User: An aspartate sits beside an isoleucine near the end of a helix in the bacterial nitrogen regulatory protein P-II. I want to understand what a nanobody needs in order to bind there.

Target: MKKIEAIIKPFKLDEVKEALQDIGIQGLSVTEVKGFGRQKGHTELYRGAEYVVDFLPKVKVEVVVQDDMVDGAIEAIVQAARTDKIGDGKIFVSPVDQAIRIRTGESGDDAI

Starting nanobody: EVQLVESGGGLVQAGGSLRLSCVASGITLDGRLNAWYRQPPGNERDWVATIFNDKASYADSVKGRFTVSRDNAKNTLYLQMNSLEPEDTATYYCWDRRDKIWGQGTLVTVSS

Co-folded model of the target and the binder:
Amino acid sequence: MKKIEAIIKPFKLDEVKEALQDIGIQGLSVTEVKGFGRQKGHTELYRGAEYVVDFLPKVKVEVVVQDDMVDGAIEAIVQAARTDKIGDGKIFVSPVDQAIRIRTGESGDDAI
Amino acid sequence: EVQLVESGGGLVQAGGSLRLSCVASGITLDGRLNAWYRQPPGNERDWVATIFNDKASYADSVKGRFTVSRDNAKNTLYLQMNSLEPEDTATYYCWDRRDKIWGQGTLVTVSS
């Protein structure tokens, strides 16, 4: 099992959700986050003009998938989220040692 | 012109088997994410199975009974359906994610 965390532009959330659903991934979680990086949209306060150096709004989509689905899920997210502009985001993939469905106690691939 | 053409549907008794084929033209299936969907009469189209890089995943309702495969030399996607149940009655569609192309569908009817 792997956890996929995709930090993407907020307006791409619906497309990413649809892309994951299209390949049979039903359960996902969304967290609103703020990102700071190469994407512009900030100002600095003290350079003779008002600058606000802000984190930009992003969304983090989280899903846990079977090992066999990782590559397909990554491709689906990349195709759905890409604008080919700065700030398209990143995908992180990490191992998951245990998954447990709270209602039933099912574990591993049966819990996701 | 890109086309996906399903075949192999028909009438079968409960407990029986069918193999569906989906022949692609105008695209090469190798390296693509492909899926089978089904649309039961009067219902929405449901995901059945996905194949990508020779790895497959299945909806819970068909696990252990259905097998998706791809023959790259014949540019053909297959769905082997065993232990068919009346609830498997649907029009089955193959799908290519990259170009978002659907086939025309093949009807499978499972009688009790």

Expert: That pair is the target's D22 and I23, numbering each chain sequentially rather than by an antibody scheme. Every replacement is made in the nanobody, on the best design so far, called the parent. All structures and outcomes here are computed, and only experiments could confirm them.

User: In CDR2, K55 rests against the target's D68. What does K55S do?

Expert: It gives a poorer predicted binder, with no reliable pose. Serine may be too short to reach that part of the target.

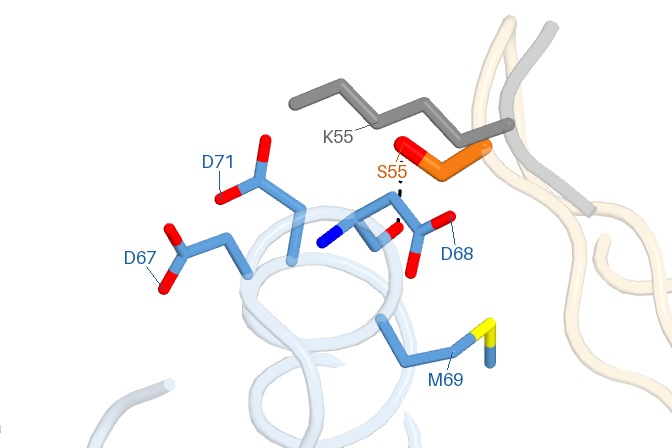
K55S near target D67, D68, M69 and D71, with the old side chain gray, the new one orange and target residues blue. Dashes in these pictures mark polar contacts in a single prediction; only those that persist from model to model count as bonds in the text.

User: And N53L, in the same loop?

Expert: N53 only grazes the target's D71, yet this design is a poorer predicted binder too. It cannot be placed confidently, and so faint a contact does not explain why.

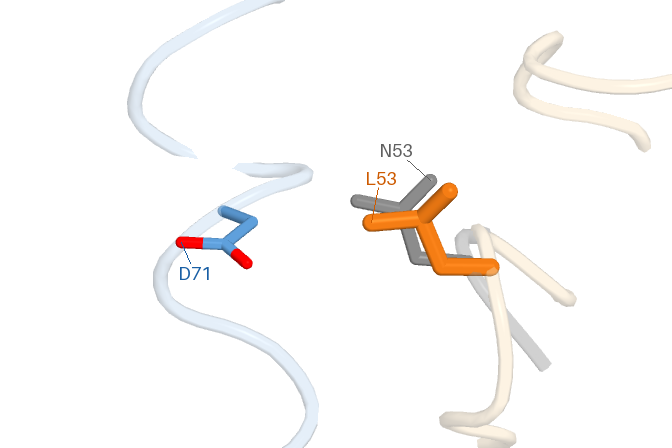
N53L beside target D71, overlaid on the parent's pose.

User: The ring of F52 lies against the target's D71, G72 and E75. How about F52N?

Expert: The result is a poorer predicted binder whose position is uncertain. A small polar amide probably makes a weak substitute for a nonpolar surface against this helix.

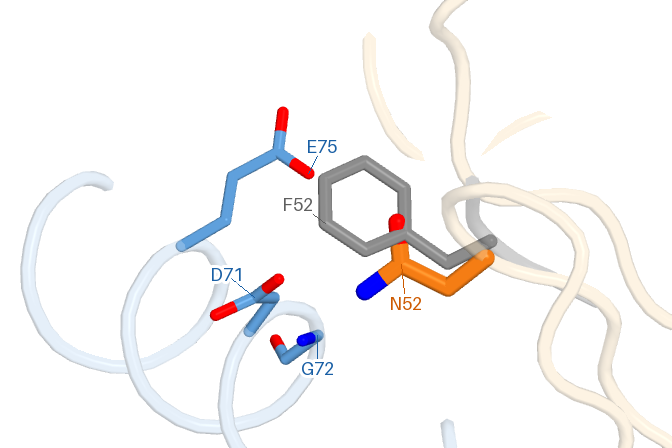
F52N with target D71, G72 and E75, overlaid on the parent's pose.

User: What about L33V/N53L?

Expert: L33, in CDR1, contacts the target's I23 and G72, while N53 brushes target D71. The pair makes a poorer predicted binder, without a trustworthy pose. N53L is unfavorable by itself, so valine's share is unknown.

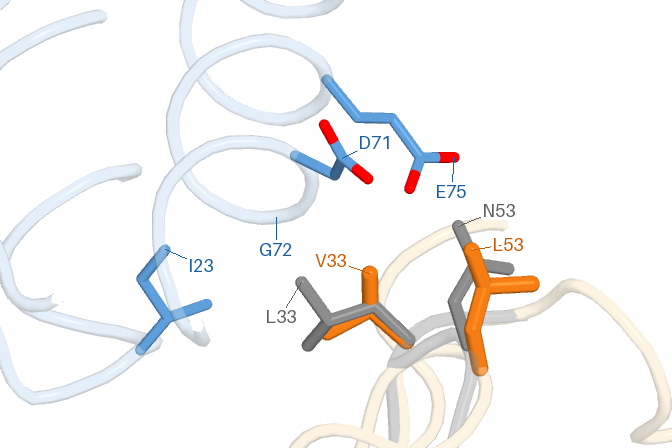
L33V/N53L with target I23, D71, G72 and E75, overlaid on the parent's pose.

User: L33H/F52V changes both side chains that meet the target's G72. How does it fare?

Expert: It is a much better predicted binder and becomes the parent. The nanobody shifts, putting H33 against target A19 and D22, and V52 against target E75 and Q79. New hydrogen bonds join the backbone of binder G31 to target Q79, and binder T50 to the backbone of target D22, while those from binder Y37 and R98 disappear. The smaller valine may permit this new seating, but the two effects cannot be separated.

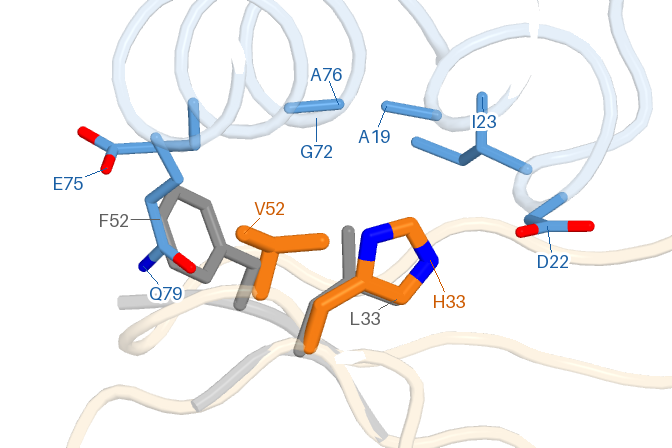
L33H/F52V with target A19, D22, I23, G72, E75, A76 and Q79, the old binder overlaid on the new pose.

User: With H33 on the target's A19 and D22, and N53 now on target E75, what comes of H33A/N53R?

Expert: A far poorer predicted binder, with no dependable placement. Alanine may leave a gap and arginine may be hard to accommodate, but either could be responsible.

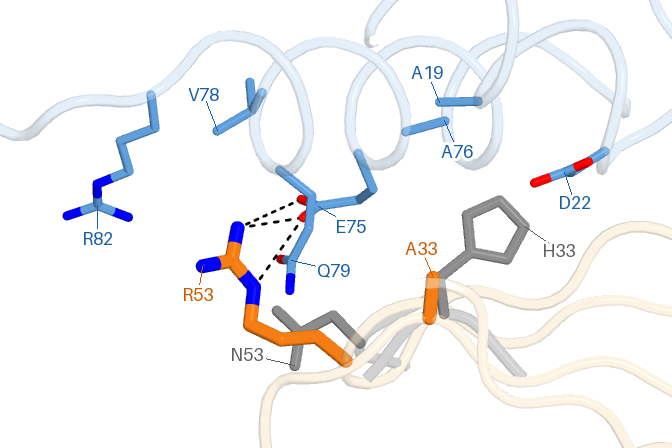
H33A/N53R near target A19, D22, E75, A76, V78, Q79 and R82.

User: What happens with T50I/N53F?

Expert: T50 hydrogen-bonds to the backbone of target D22 and touches target I23, and N53 meets target E75. This is a much poorer predicted binder, and no clear pose emerges. Isoleucine lacks the hydroxyl for that bond, although the phenylalanine could also contribute.

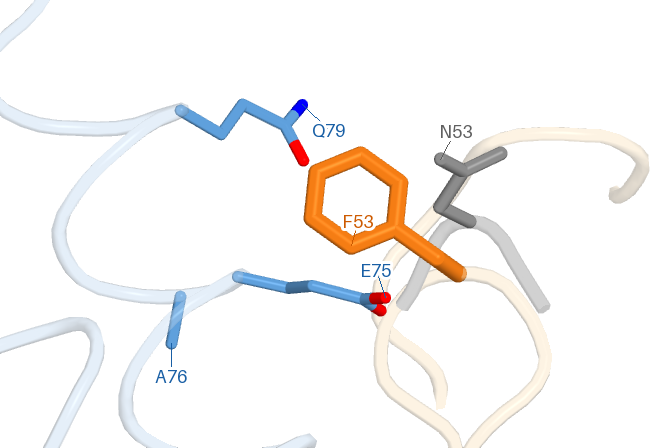
The N53F replacement near target E75, A76 and Q79.

User: Over in CDR3, what about R97F?

Expert: R97 forms salt bridges with the target's E15, E18 and D22, hydrogen-bonds to the backbone of target E15 and lies against target A19. Phenylalanine makes a far poorer predicted binder that cannot be positioned reliably. The likely cause is losing a positive charge amid three carboxylates.

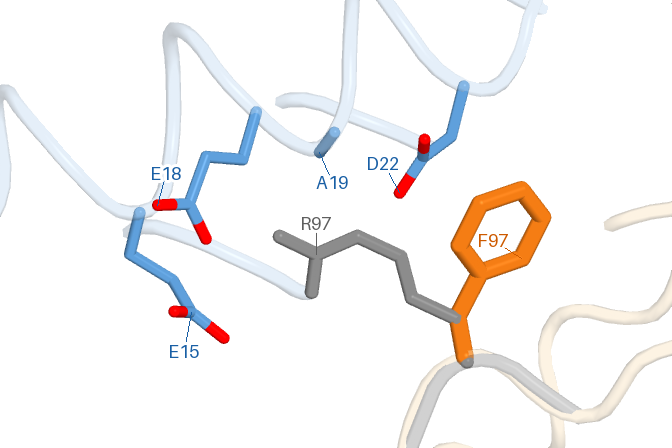
R97F with target E15, E18, A19 and D22, overlaid on the parent's pose.

User: R32 just skims the target's Q79, and N53 sits on target E75. What does R32N/N53Y do?

Expert: It yields a much poorer predicted binder. N32 still skims target Q79, while Y53 hardly reaches target E75. Binder H33 and W47 gain hydrogen bonds, but binder S57 and W95 lose their packing on target I23 and D22, respectively. These mixed changes do not readily explain so large a drop.

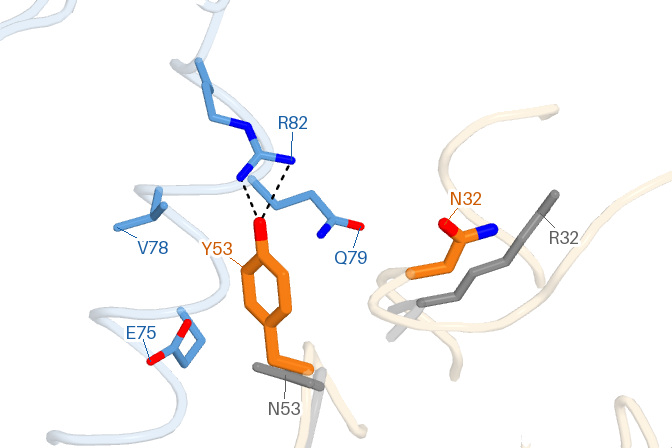
R32N/N53Y near target E75, V78, Q79 and R82.

User: In this parent, K55 lies against the target's D71 and E75. What about K55W?

Expert: Tryptophan gives a better predicted binder, and it is carried forward. W55 covers target I23, M69 and G72 and hydrogen-bonds to the backbone of target D68. Binder Y37 and W47 gain hydrogen bonds to target D22, and binder H33 gains one to target Q79, though binder K63 loses its links to target Q66 and D68. The indole probably suits this spot because it can bury a nonpolar patch while donating a hydrogen bond at its edge.

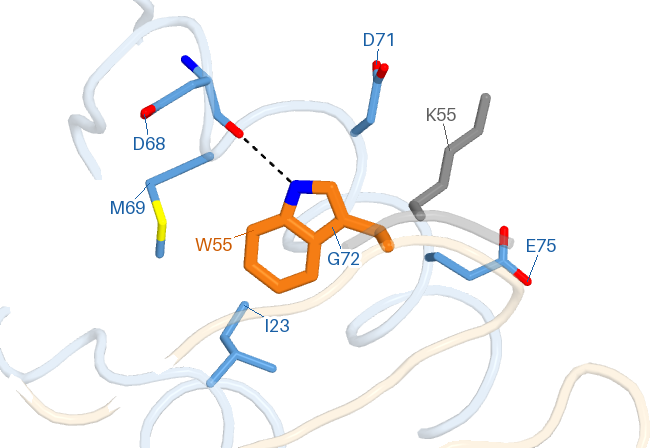
K55W with target I23, D68, M69, D71, G72 and E75.

User: T50 still bonds to the backbone of target D22 and touches target I23. And T50S?

Expert: It is about as good a predicted binder as the parent, which stays. Serine keeps both contacts, suggesting that the hydroxyl matters more than threonine's methyl group.

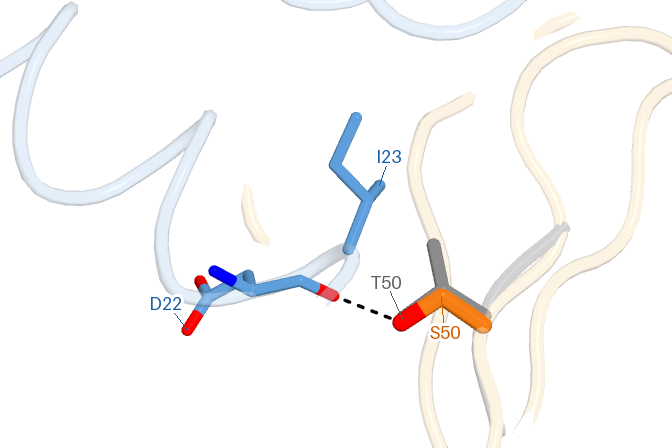
T50S beside target D22 and I23.

User: H33 now contacts the target's A19, and its backbone bonds to target Q79. What does H33L do?

Expert: Restoring leucine makes a better predicted binder, the new parent. L33 keeps the backbone bond and nestles against target D22, I23 and A76, while binder S57 picks up target M69. Leucine plausibly fits the nonpolar surface between the helices better than histidine does. The earlier gain from L33H/F52V therefore need not mean that histidine is preferred.

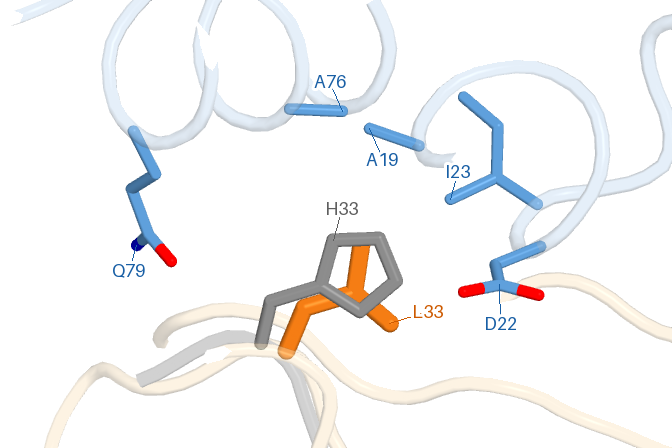
H33L with target A19, D22, I23, A76 and Q79.

User: How about R32Y/N53K, where the old residues graze target Q79 and rest on target E75, respectively?

Expert: The design is neither a better nor a poorer predicted binder, so the parent remains. Y32 hardly touches target Q79, and K53 forms a salt bridge with target E75, but binder L33 loses target I23. That loss may offset the charge pair, or an exposed salt bridge may simply be worth little.

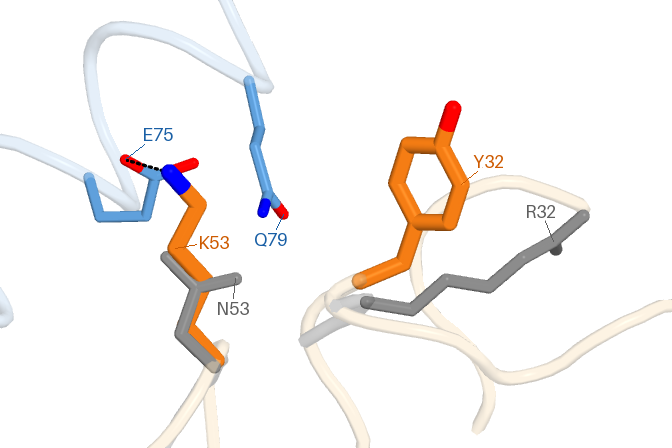
R32Y/N53K beside target E75 and Q79.

User: What follows from W55G/S57G?

Expert: W55 spans the target's I23, M69 and G72 and bonds to the backbone of target D68. S57 bonds to the backbone of target I23 and touches target M69. With two glycines, the design is a far poorer predicted binder and has no credible pose. Stripping both side chains probably uncovers the patch and may also loosen the backbone.

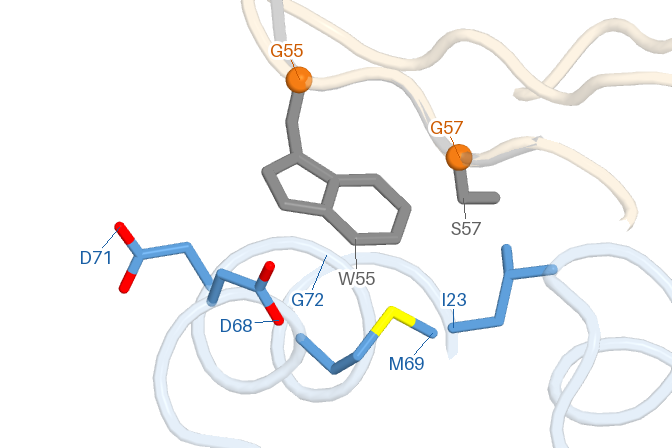
W55G/S57G with target I23, D68, M69, D71 and G72, overlaid on the parent's pose.

User: N53 lies on the target's E75, and R97 pairs with target E15, E18 and D22. What about N53R/R97D?

Expert: Out comes a much poorer predicted binder, with its placement unresolved. Aspartate would be expected to repel those three acids, though a contribution from R53 cannot be excluded.

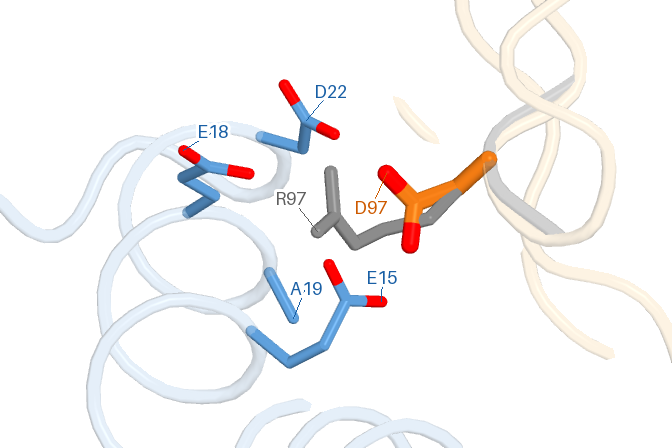
The R97D replacement with target E15, E18, A19 and D22, overlaid on the parent's pose.

User: And R97Y alone, facing that same acidic cluster?

Expert: This too is a far poorer predicted binder, lacking a reliable pose. Tyrosine can donate a hydrogen bond but, like phenylalanine, has no positive charge, which again points to the salt bridges.

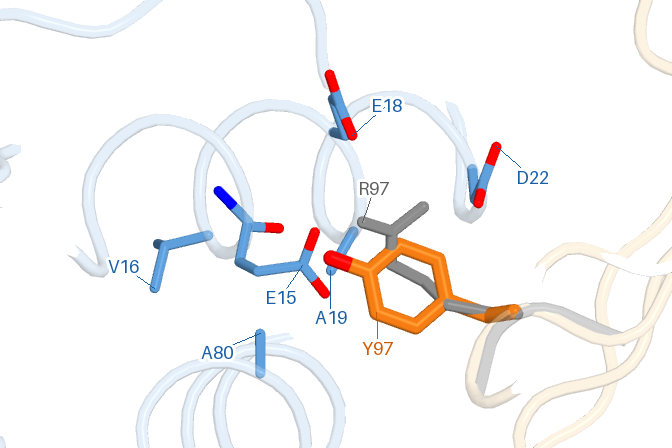
R97Y with target E15, V16, E18, A19, D22 and A80, overlaid on the parent's pose.

User: V52 and N53 both contact the target's E75. What does V52Y/N53K do?

Expert: Together they make a much poorer predicted binder, with no convincing pose. Since K53 is tolerated alongside Y32, suspicion falls on Y52, whose ring may crowd the helix. No design tests it alone, however.

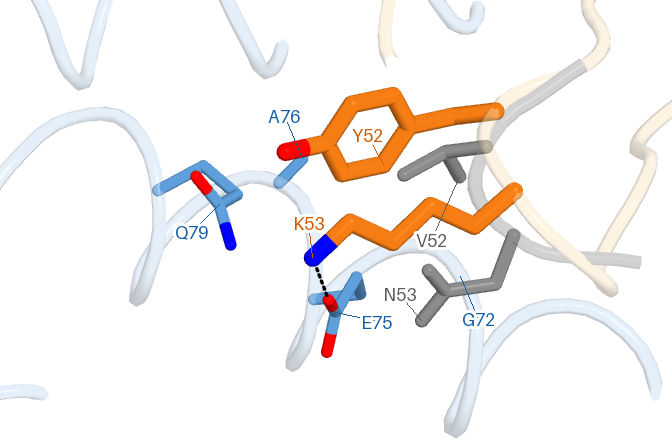
V52Y/N53K near target G72, E75, A76 and Q79.

User: In the current parent, T50 touches the target's D22 and I23 and bonds to the backbone of the former. What does T50S do here?

Expert: It is an essentially equal predicted binder, and threonine stays. S50 keeps the hydrogen bond and the contact with target I23. It stops packing on target D22, but binder W95 starts to, and binder L33 reaches target A19. Again, the hydroxyl appears sufficient.

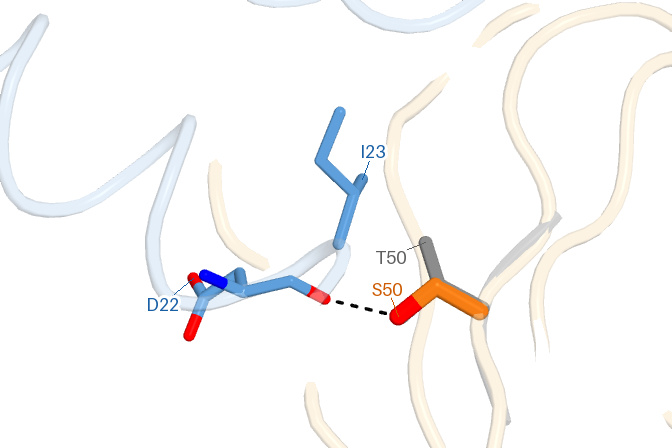
T50S in the later parent, beside target D22 and I23.

User: Which design is best overall?

Expert: The one carrying F52V/K55W, with position 33 back at leucine. It is a far better predicted binder than the start, and its interface is modelled with confidence.

Best design: EVQLVESGGGLVQAGGSLRLSCVASGITLDGRLNAWYRQPPGNERDWVATIVNDWASYADSVKGRFTVSRDNAKNTLYLQMNSLEPEDTATYYCWDRRDKIWGQGTLVTVSS

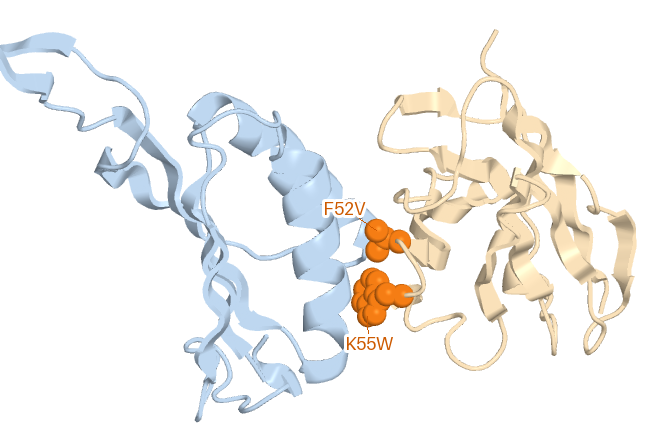
The whole complex, with the target pale blue, the binder pale orange and side chains that differ from the start as orange spheres.

User: So what does this target want from a binder?

Expert: The predictions favor a binder that surrounds the target's D22 with hydrogen-bond donors. Binder Y37 and W95 bond to that residue, and binder W47 and T50 bond to its backbone. At binder position 50, either threonine or serine serves. Arginine is favored at binder position 97, where it meets target E15, E18 and D22, with binder K100 also pairing with target E15.

Next to these acids, the target offers a nonpolar surface. It favors leucine over histidine at binder position 33, against target I23 and A76, and tryptophan at 55, over target I23, M69 and G72. Binder S57 borders this patch, and a compact valine at 52 appears to suit the shifted pose against target E75. The backbones of binder G31 and L33 add hydrogen bonds to target Q79.

The predictions argue against aromatic or acidic replacements for binder R97, and against stripping binder positions 55 and 57 together. Paired replacements also suggest caution about losing the hydroxyl at binder position 50 or adding a large ring at 52 in the shifted pose. At binder position 53, no replacement improves on asparagine, even one that adds a salt bridge.